Engineer: This site mixes charged helical residues with a few hydrophobic side chains and exposed loop backbone. How does a nanobody cover the greasy parts while satisfying the charges around them? The target is an Arm DNA-binding domain-containing protein from Steroidobacter sp.

Target sequence: MPLTNIQVEKAKPRDKHWKLFDEKGLYLLVSKDGHKWWRLKYRFGGRSDGKPGKAEKVLALGVFPEVSLKRAREKRDEARRLLADHIDPST

Starting nanobody: QVQLVETGGGLVQPGGSLRLSCTASGFTISEHAMTWYRQAPGKQRELVAVIAGKDGKKNYTDSVRGRFTISRDNTKNMVYLQMNSLKPEDTAVYYCNVFLSDSWGQGTQVTVSS

Structure prediction before any mutation:
């Protein structure tokens, strides 16, 4: 299910870092200290362990509340557009 | 203090060309993906072109592919957008930025009209 602004605002720290998932690889990482980081999980390039397939990568999209849920989704969509064209958004 | 200043906009007839320039100061563009966006009246700002920082790969939105070329000059710390075969639908304020940055300059107006 996609996130709501209320879920993002009310997310509270836990004993460990935890993730609150939106869609298409976007999630909010809630730190033990209460920081809320927007991140995008995606796949690109070769694996460092030599196995076949693409590496899993994470792109930082900013910090809530400076970056809103709406803006984080816009950044995700911009990054996914690059991925569709085989450009690593992390570079 | 990081600044991006867009220049080179103007009024041209359909089929004409313009070259936009973006002067960056306060940081080195070679380490970042650089972008051009545009915003037409009443529309959302849209990505037009991107050039990757490391390998220099370029990408374009479909409506400008084949007509627009993004480039950079790392020695002058500048980014360019060469716009050929301009159409009235290309009319917009054009902005240069670092990819995913929310800090926007004033942009440069491009108007394509007969």
């Amino acid at each position: 299910m996609p996130l709501t602004n209320i879920q993002v605002e009310k997310a509270k720290p836990r004993d460990k870092h935890w993730k609150l998932f939106d869609e298409k690889g976007l999630y909010l990482l809630v730190s033990k200290d209460g920081h809320k980081w927007w991140r995008l999980k995606y796949r690109f390039g070769g694996r460092s362990d030599g196995k076949p397939g693409k590496a899993e990568k994470v792109l930082a999209l900013g910090v809530f509340p400076e970056v809103s849920l709406k803006r984080a989704r816009e950044k995700r969509d911009e990054a996914r557009r690059l991925l569709a064209d085989h450009i690593d958004p992390s570079t | 203090q990081v600044q991006l200043v867009e220049t080179g906009g103007g009024l041209v007839q359909p089929g004409g060309s313009l070259r936009l320039s973006c002067t960056a100061s306060g940081f080195t563009i070679s380490e970042h993906a650089m972008t051009w966006y545009r915003q037409a009246p009443g529309k959302q700002r849209e990505l037009v072109a991107v050039i990757a920082g490391k390998d220099g790969k370029k990408n374009y939105t479909d409506s400008v592919r084949g007509r627009f070329t993004i480039s950079r000059d790392n020695t002058k710390n500048m980014v360019y957008l060469q716009m050929n075969s301009l159409k009235p639908e290309d009319t917009a304020v054009y902005y240069c930025n670092v990819f995913l940055s929310d800090s926007w300059g004033q942009g440069t107006q491009v108007t394509v009209s007969s």

Analyst: All structures and outcomes here are computational estimates, and none has been measured. Numbering runs sequentially along each chain, without an antibody scheme.

At the start, the binder's F99 in CDR3 rests against target E78, A79, L82 and P89, while its L100 and D102 engage the helix around target K75. CDR2 meets the stretch from target L82 to I87, and framework Y37 hydrogen-bonds to target E78.

Engineer: With the start as the current lead, what is the impact of A52R and D102F?

Analyst: Predicted binding strength decreases. Binder A52 only grazes target I87, but D102 forms salt bridges with target R71 and K75, which phenylalanine cannot replace. The variant has no reliable placement, and either mutation could be responsible.

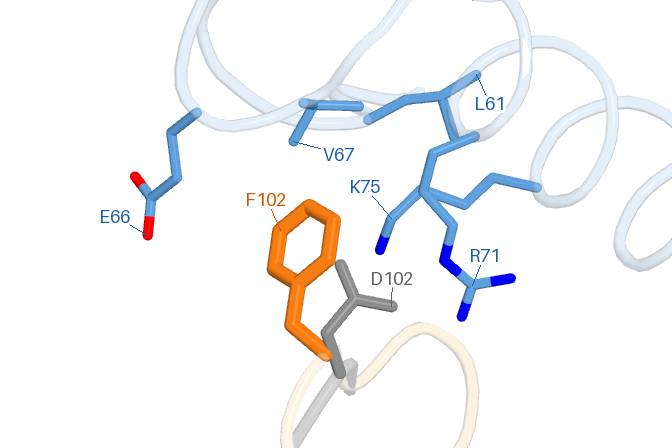
D102F near target R71 and K75, with the old side chain gray, the new one orange and target residues blue. Each close-up shows one of several predicted models, with close polar atoms joined by dashes; the description keeps to bonds found in a majority of the models.

Engineer: Does the G53H, K54S, D102L variant show enhanced affinity?

Analyst: No, predicted affinity is diminished, and the binding geometry is uncertain. Binder G53 and K54 make little contact in the lead, so I suspect the loss of D102's negative charge, though it isn't isolated.

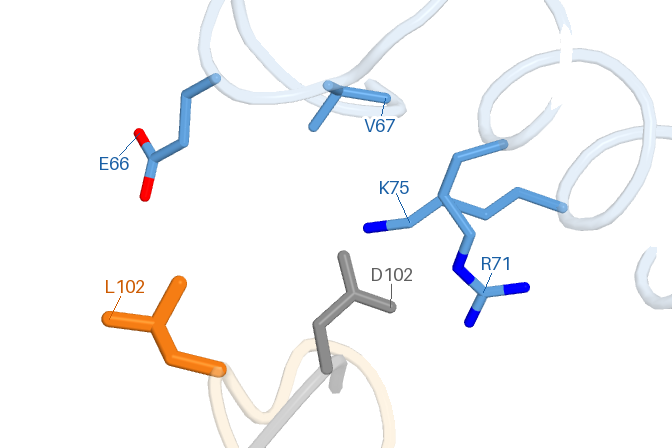
D102L laid onto the earlier design's pose, near target R71 and K75.

Engineer: Does S101R leave binding better or worse?

Analyst: Neither; it looks about equal in the model. Binder S101 only brushes target R71, and arginine finds no lasting partner. The lead stays.

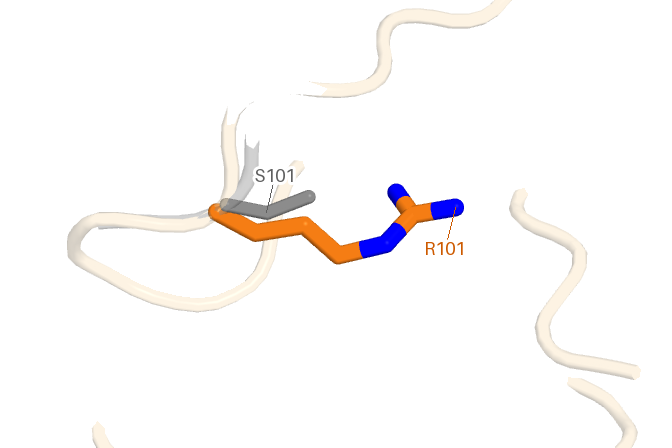
S101R, with no target residue close enough to be drawn.

Engineer: How does A52V affect binding strength?

Analyst: It is predicted to be essentially unaffected. The larger valine settles against target I87, but binder K57 loses its hydrogen bond to the backbone of target H86. Those changes may cancel, and A52 stays.

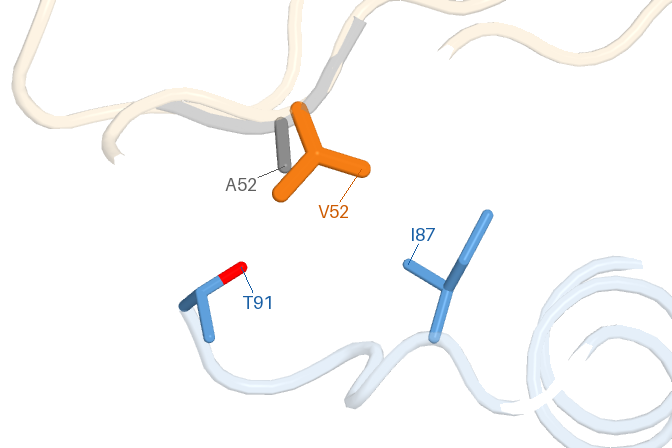
A52V beside target I87 and T91.

Engineer: Does F99Y enhance affinity?

Analyst: No, computed affinity falls, with no dependable docking. Binder F99 lies on a largely nonpolar patch including target A79, L82 and P89. Tyrosine adds only a hydroxyl, which may be crowded there or buried without a partner.

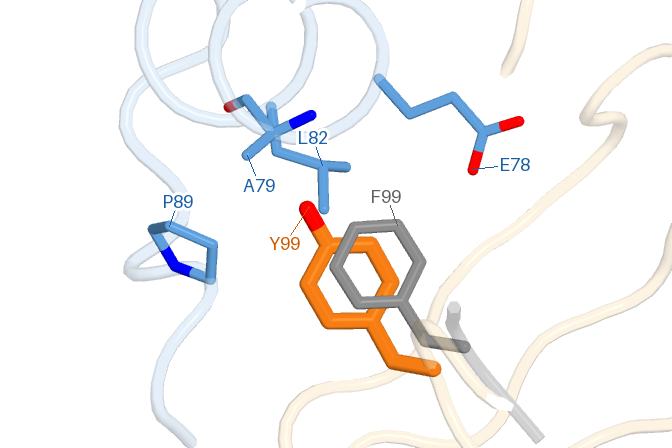
F99Y among target E78, A79, L82 and P89.

Engineer: Is F99V, L100S, S101P better or worse than the current lead?

Analyst: Worse, by prediction, and its placement is unresolved. The binder gives up its aromatic ring and the leucine lying against target K75 and E78. Proline could also distort the backbone that hydrogen-bonds to K75. These effects can't be separated.

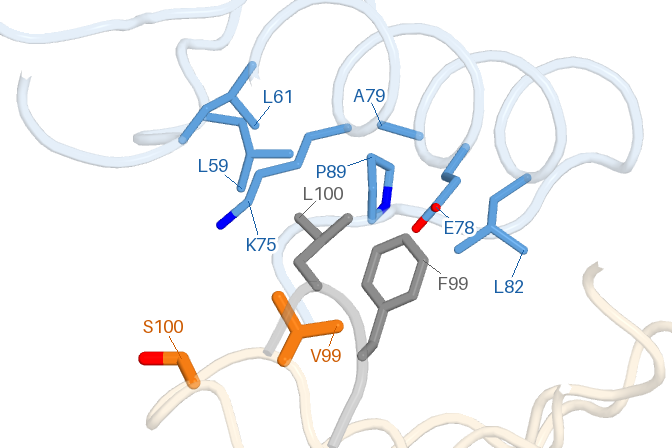
L100S and F99V laid onto the earlier design's pose, near target K75, E78 and L82.

Engineer: What do K57R and F99L do?

Analyst: Modelled binding strength decreases, leaving no trustworthy pose. Arginine could plausibly keep binder K57's hydrogen bond to target H86. Leucine is hydrophobic but lacks phenylalanine's broad face, making it the likelier cause.

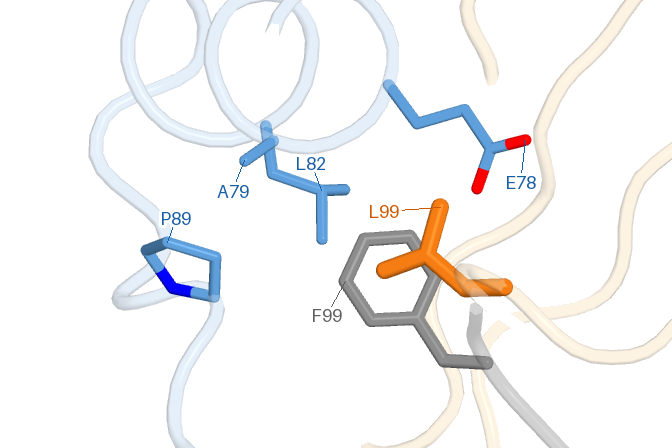
F99L near target E78, A79, L82 and P89.

Engineer: Is affinity enhanced with K58R and F99T?

Analyst: No, it is expected to be diminished, and no clear complex emerges. Binder K58 scarcely reaches target I87, so the stronger suspect is small, polar threonine leaving the patch under F99 uncovered.

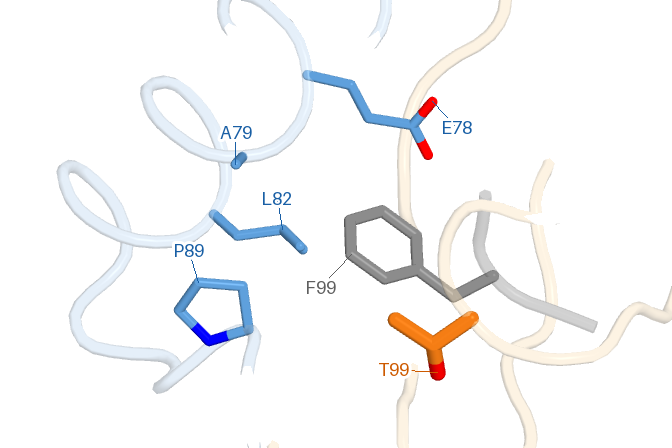
F99T near target E78, A79, L82 and P89.

Engineer: Do V50L, N59V and F99W leave binding better or worse?

Analyst: Better, according to the prediction, and this becomes the current lead. Binder W99 still covers target E78, A79 and L82, and hydrogen-bonds to the backbone of P89. Its ring apparently offers both breadth and a well-placed donor. Binder L50 keeps the contact with target L82, while V59 trades a hydrogen bond to target D85 for contact with L82 and D85.

Elsewhere, binder Q44 reaches target K70, and binder L47 meets target E78 as L100 leaves it. No single mutation can take the credit.

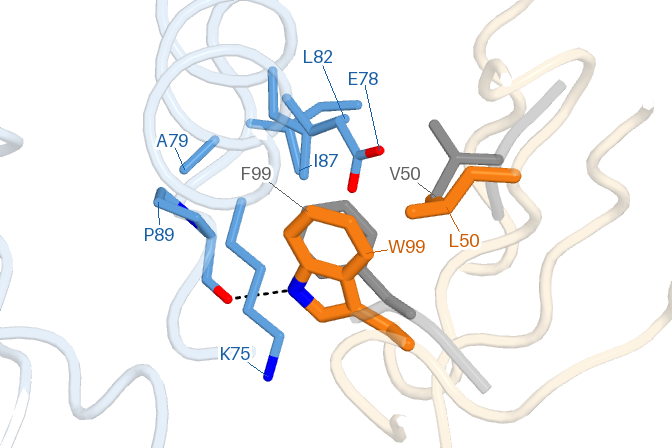
F99W and V50L near target E78, L82 and P89.

Engineer: What is the impact of L50V and W99Y on that lead?

Analyst: Predicted binding strength decreases sharply, with no convincing pose. Binder V50 was compatible with the starting interface, whereas tyrosine at 99 already hurt by itself. That points toward losing tryptophan's fit and its bond to target P89.

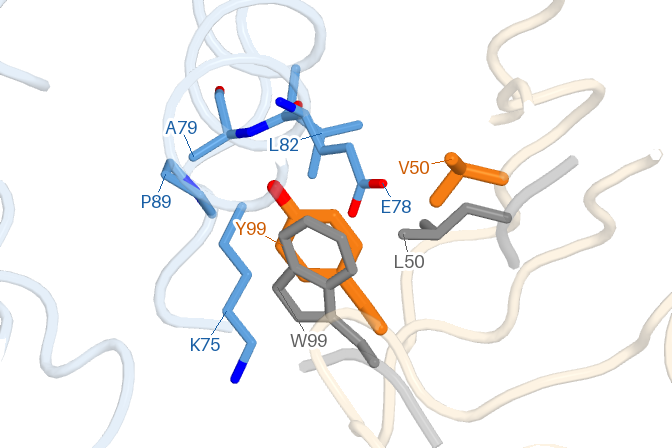
W99Y and L50V near target E78, L82 and P89.

Engineer: Does S101Q show enhanced affinity?

Analyst: No, computed affinity is comparable. Glutamine, like serine, only skims target R71, so this binder side chain seems to contribute little. S101 stays.

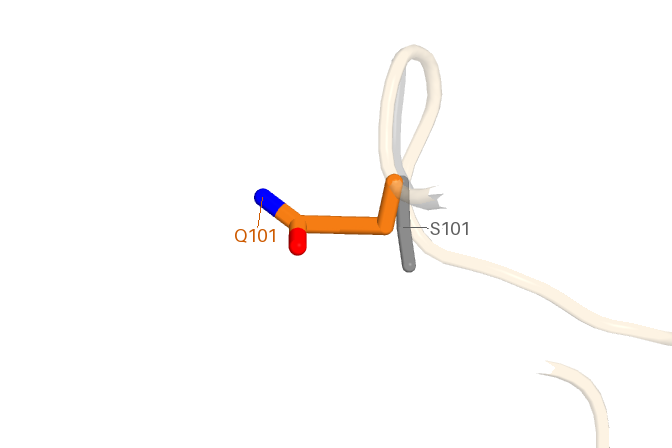
S101Q, with no target residue near enough to be shown.

Engineer: Better or worse with K57N, L100K and S101G?

Analyst: Much worse in the prediction, which finds no settled arrangement. In the lead, binder L100 lies against target L59 and K75, where lysine would bring like charges together. Shortening binder K57 may also cost contact with target I87, and glycine may loosen CDR3.

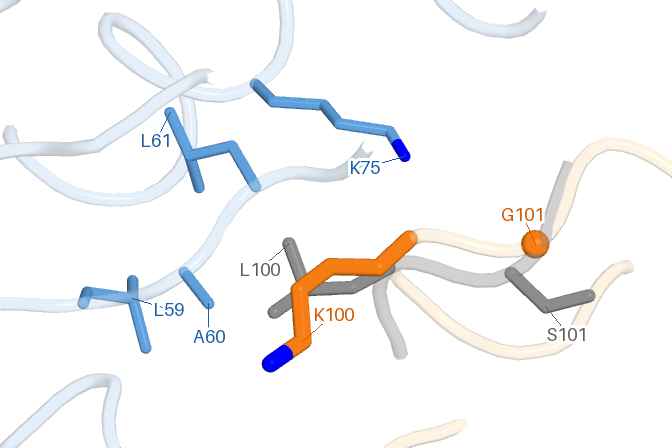
L100K and S101G near target L59, L61 and K75.

Engineer: What effect do L50I, K57R and V59I have?

Analyst: Modelled binding strength is about unchanged. Binder R57 hydrogen-bonds to the backbone of target D85 and H86, binder I59 extends to target I87, and L100 reaches target L61. But binder I50 largely withdraws from target L82, perhaps offsetting those gains. The lead is retained.

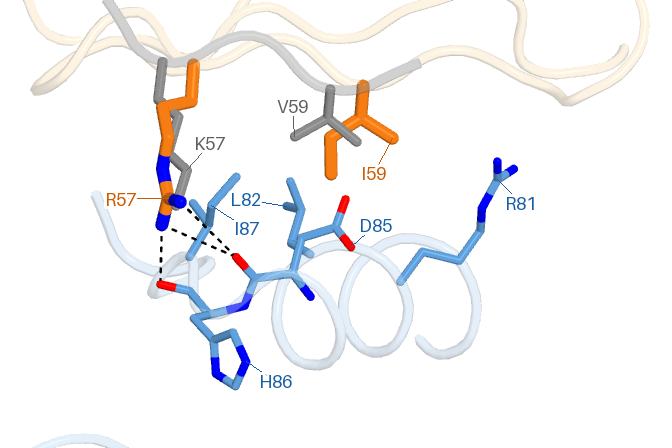
V59I and K57R near target L82, D85, H86 and I87.

Engineer: Does L50I, V59I, L100W enhance affinity?

Analyst: No, predicted affinity is greatly diminished, and the pose is uncertain. Both isoleucines were tolerated in the previous variant, albeit alongside R57. That suggests tryptophan is too bulky for binder L100's place against target L59 and K75.

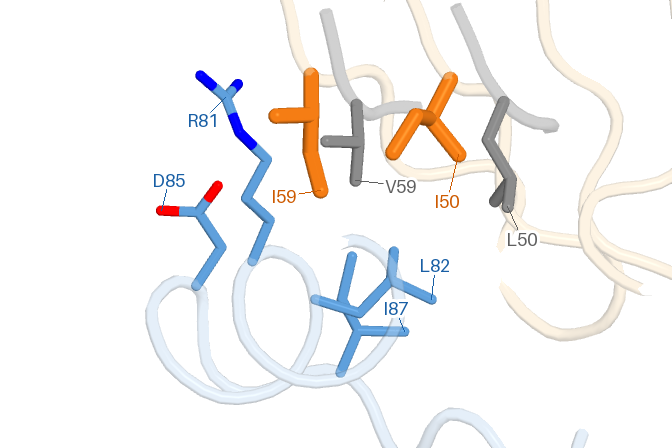
V59I and L50I near target R81, L82, D85 and I87.

Engineer: How does the variant with S101I and D102N compare with the current lead?

Analyst: It is predicted to bind far worse, without a credible docking. Binder position 101 has accepted other side chains, though isoleucine is untested alone. Asparagine is close to aspartate in size but neutral, so losing the salt bridges to target R71 and K75 is the likelier explanation.

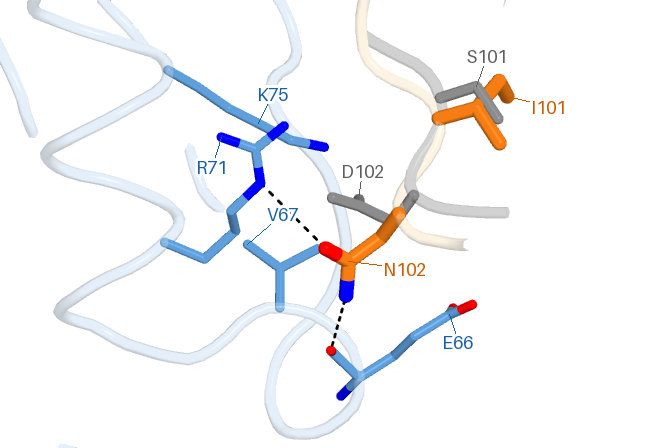
D102N and S101I near target R71 and K75.

Engineer: What is the impact of A33H?

Analyst: Predicted binding strength increases greatly, making this the current lead. Binder A33 in CDR1 hardly reaches target T91. Histidine hydrogen-bonds to the backbone of target D88 and T91 and rests against P89 and T91, while binder A52 closes on target I87. This mutation acts alone, probably by filling a gap with a ring that can satisfy exposed backbone.

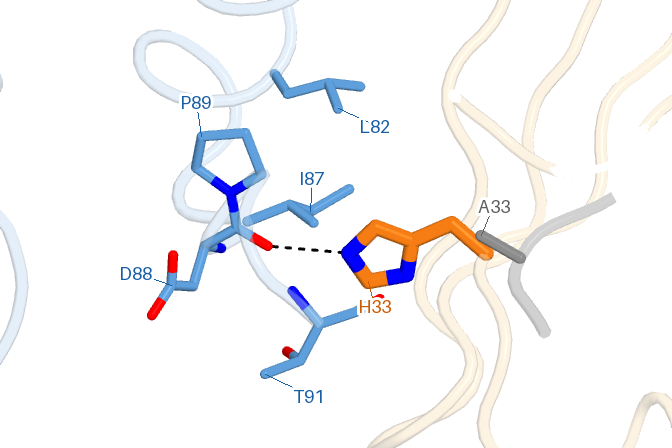
A33H beside target D88, P89 and T91.

Engineer: Does the E31P, V59N variant show enhanced affinity?

Analyst: Yes, it is predicted to be enhanced, and both mutations are kept. Where valine simply touched target L82 and D85, binder N59 hydrogen-bonds to R81 and D85 and stays against L82. An amide seems suited to that charged edge.

Binder L47's backbone also bonds to target R81, binder R65 forms a salt bridge with target D85, and L50 meets target I87 as A52 leaves it. Binder P31, like the glutamate, only grazes target T91, so contacts don't reveal its share.

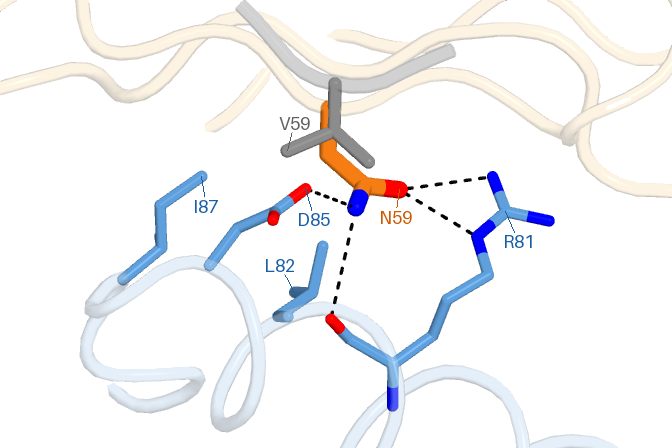
V59N near target R81, L82 and D85.

Engineer: Which design comes out best overall?

Analyst: That one, with a confidently modelled interface and far better predicted binding than the start. It carries E31P, A33H, V50L and F99W, with position 59 back to asparagine.

Final nanobody: QVQLVETGGGLVQPGGSLRLSCTASGFTISPHHMTWYRQAPGKQRELVALIAGKDGKKNYTDSVRGRFTISRDNTKNMVYLQMNSLKPEDTAVYYCNVWLSDSWGQGTQVTVSS

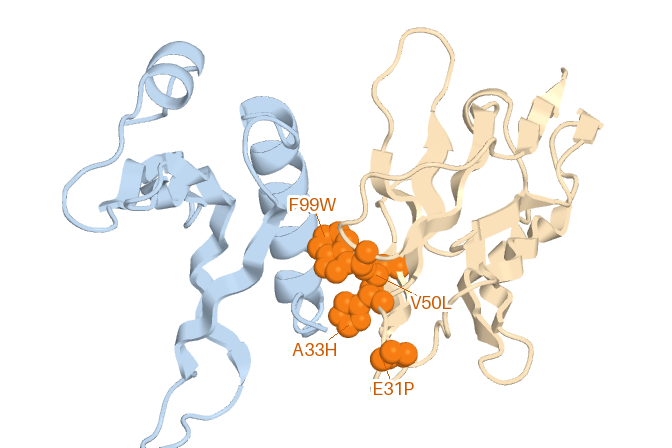
The whole final complex, with the target pale blue, the binder pale orange and side chains that differ from the start as orange spheres.

Engineer: So what does this target want from a binder?

Analyst: The predictions favor a hydrophobic center with well-placed polar partners around it. At binder position 99, that means a broad aromatic, with tryptophan covering target A79 and L82 and bonding to P89's backbone. Histidine at 33, reaching the backbone of target D88, is the clearest individual gain. Leucines at 50 and 100 cover target L82 and I87, and target L59 and K75, respectively.

Around them, the predictions favor aspartate at binder 102 for target R71 and K75, asparagine at 59 for target R81 and D85, and a long basic side chain at 57 for target H86 and I87. The binder's framework joins in through Y37, Q44, L47 and R65, while position 101 accepts arginine or glutamine without gain.

They argue against tyrosine at 99. With less certainty, since these came in combinations, they also disfavor small or aliphatic residues at 99, serine, lysine or tryptophan at 100, and removing the negative charge at 102.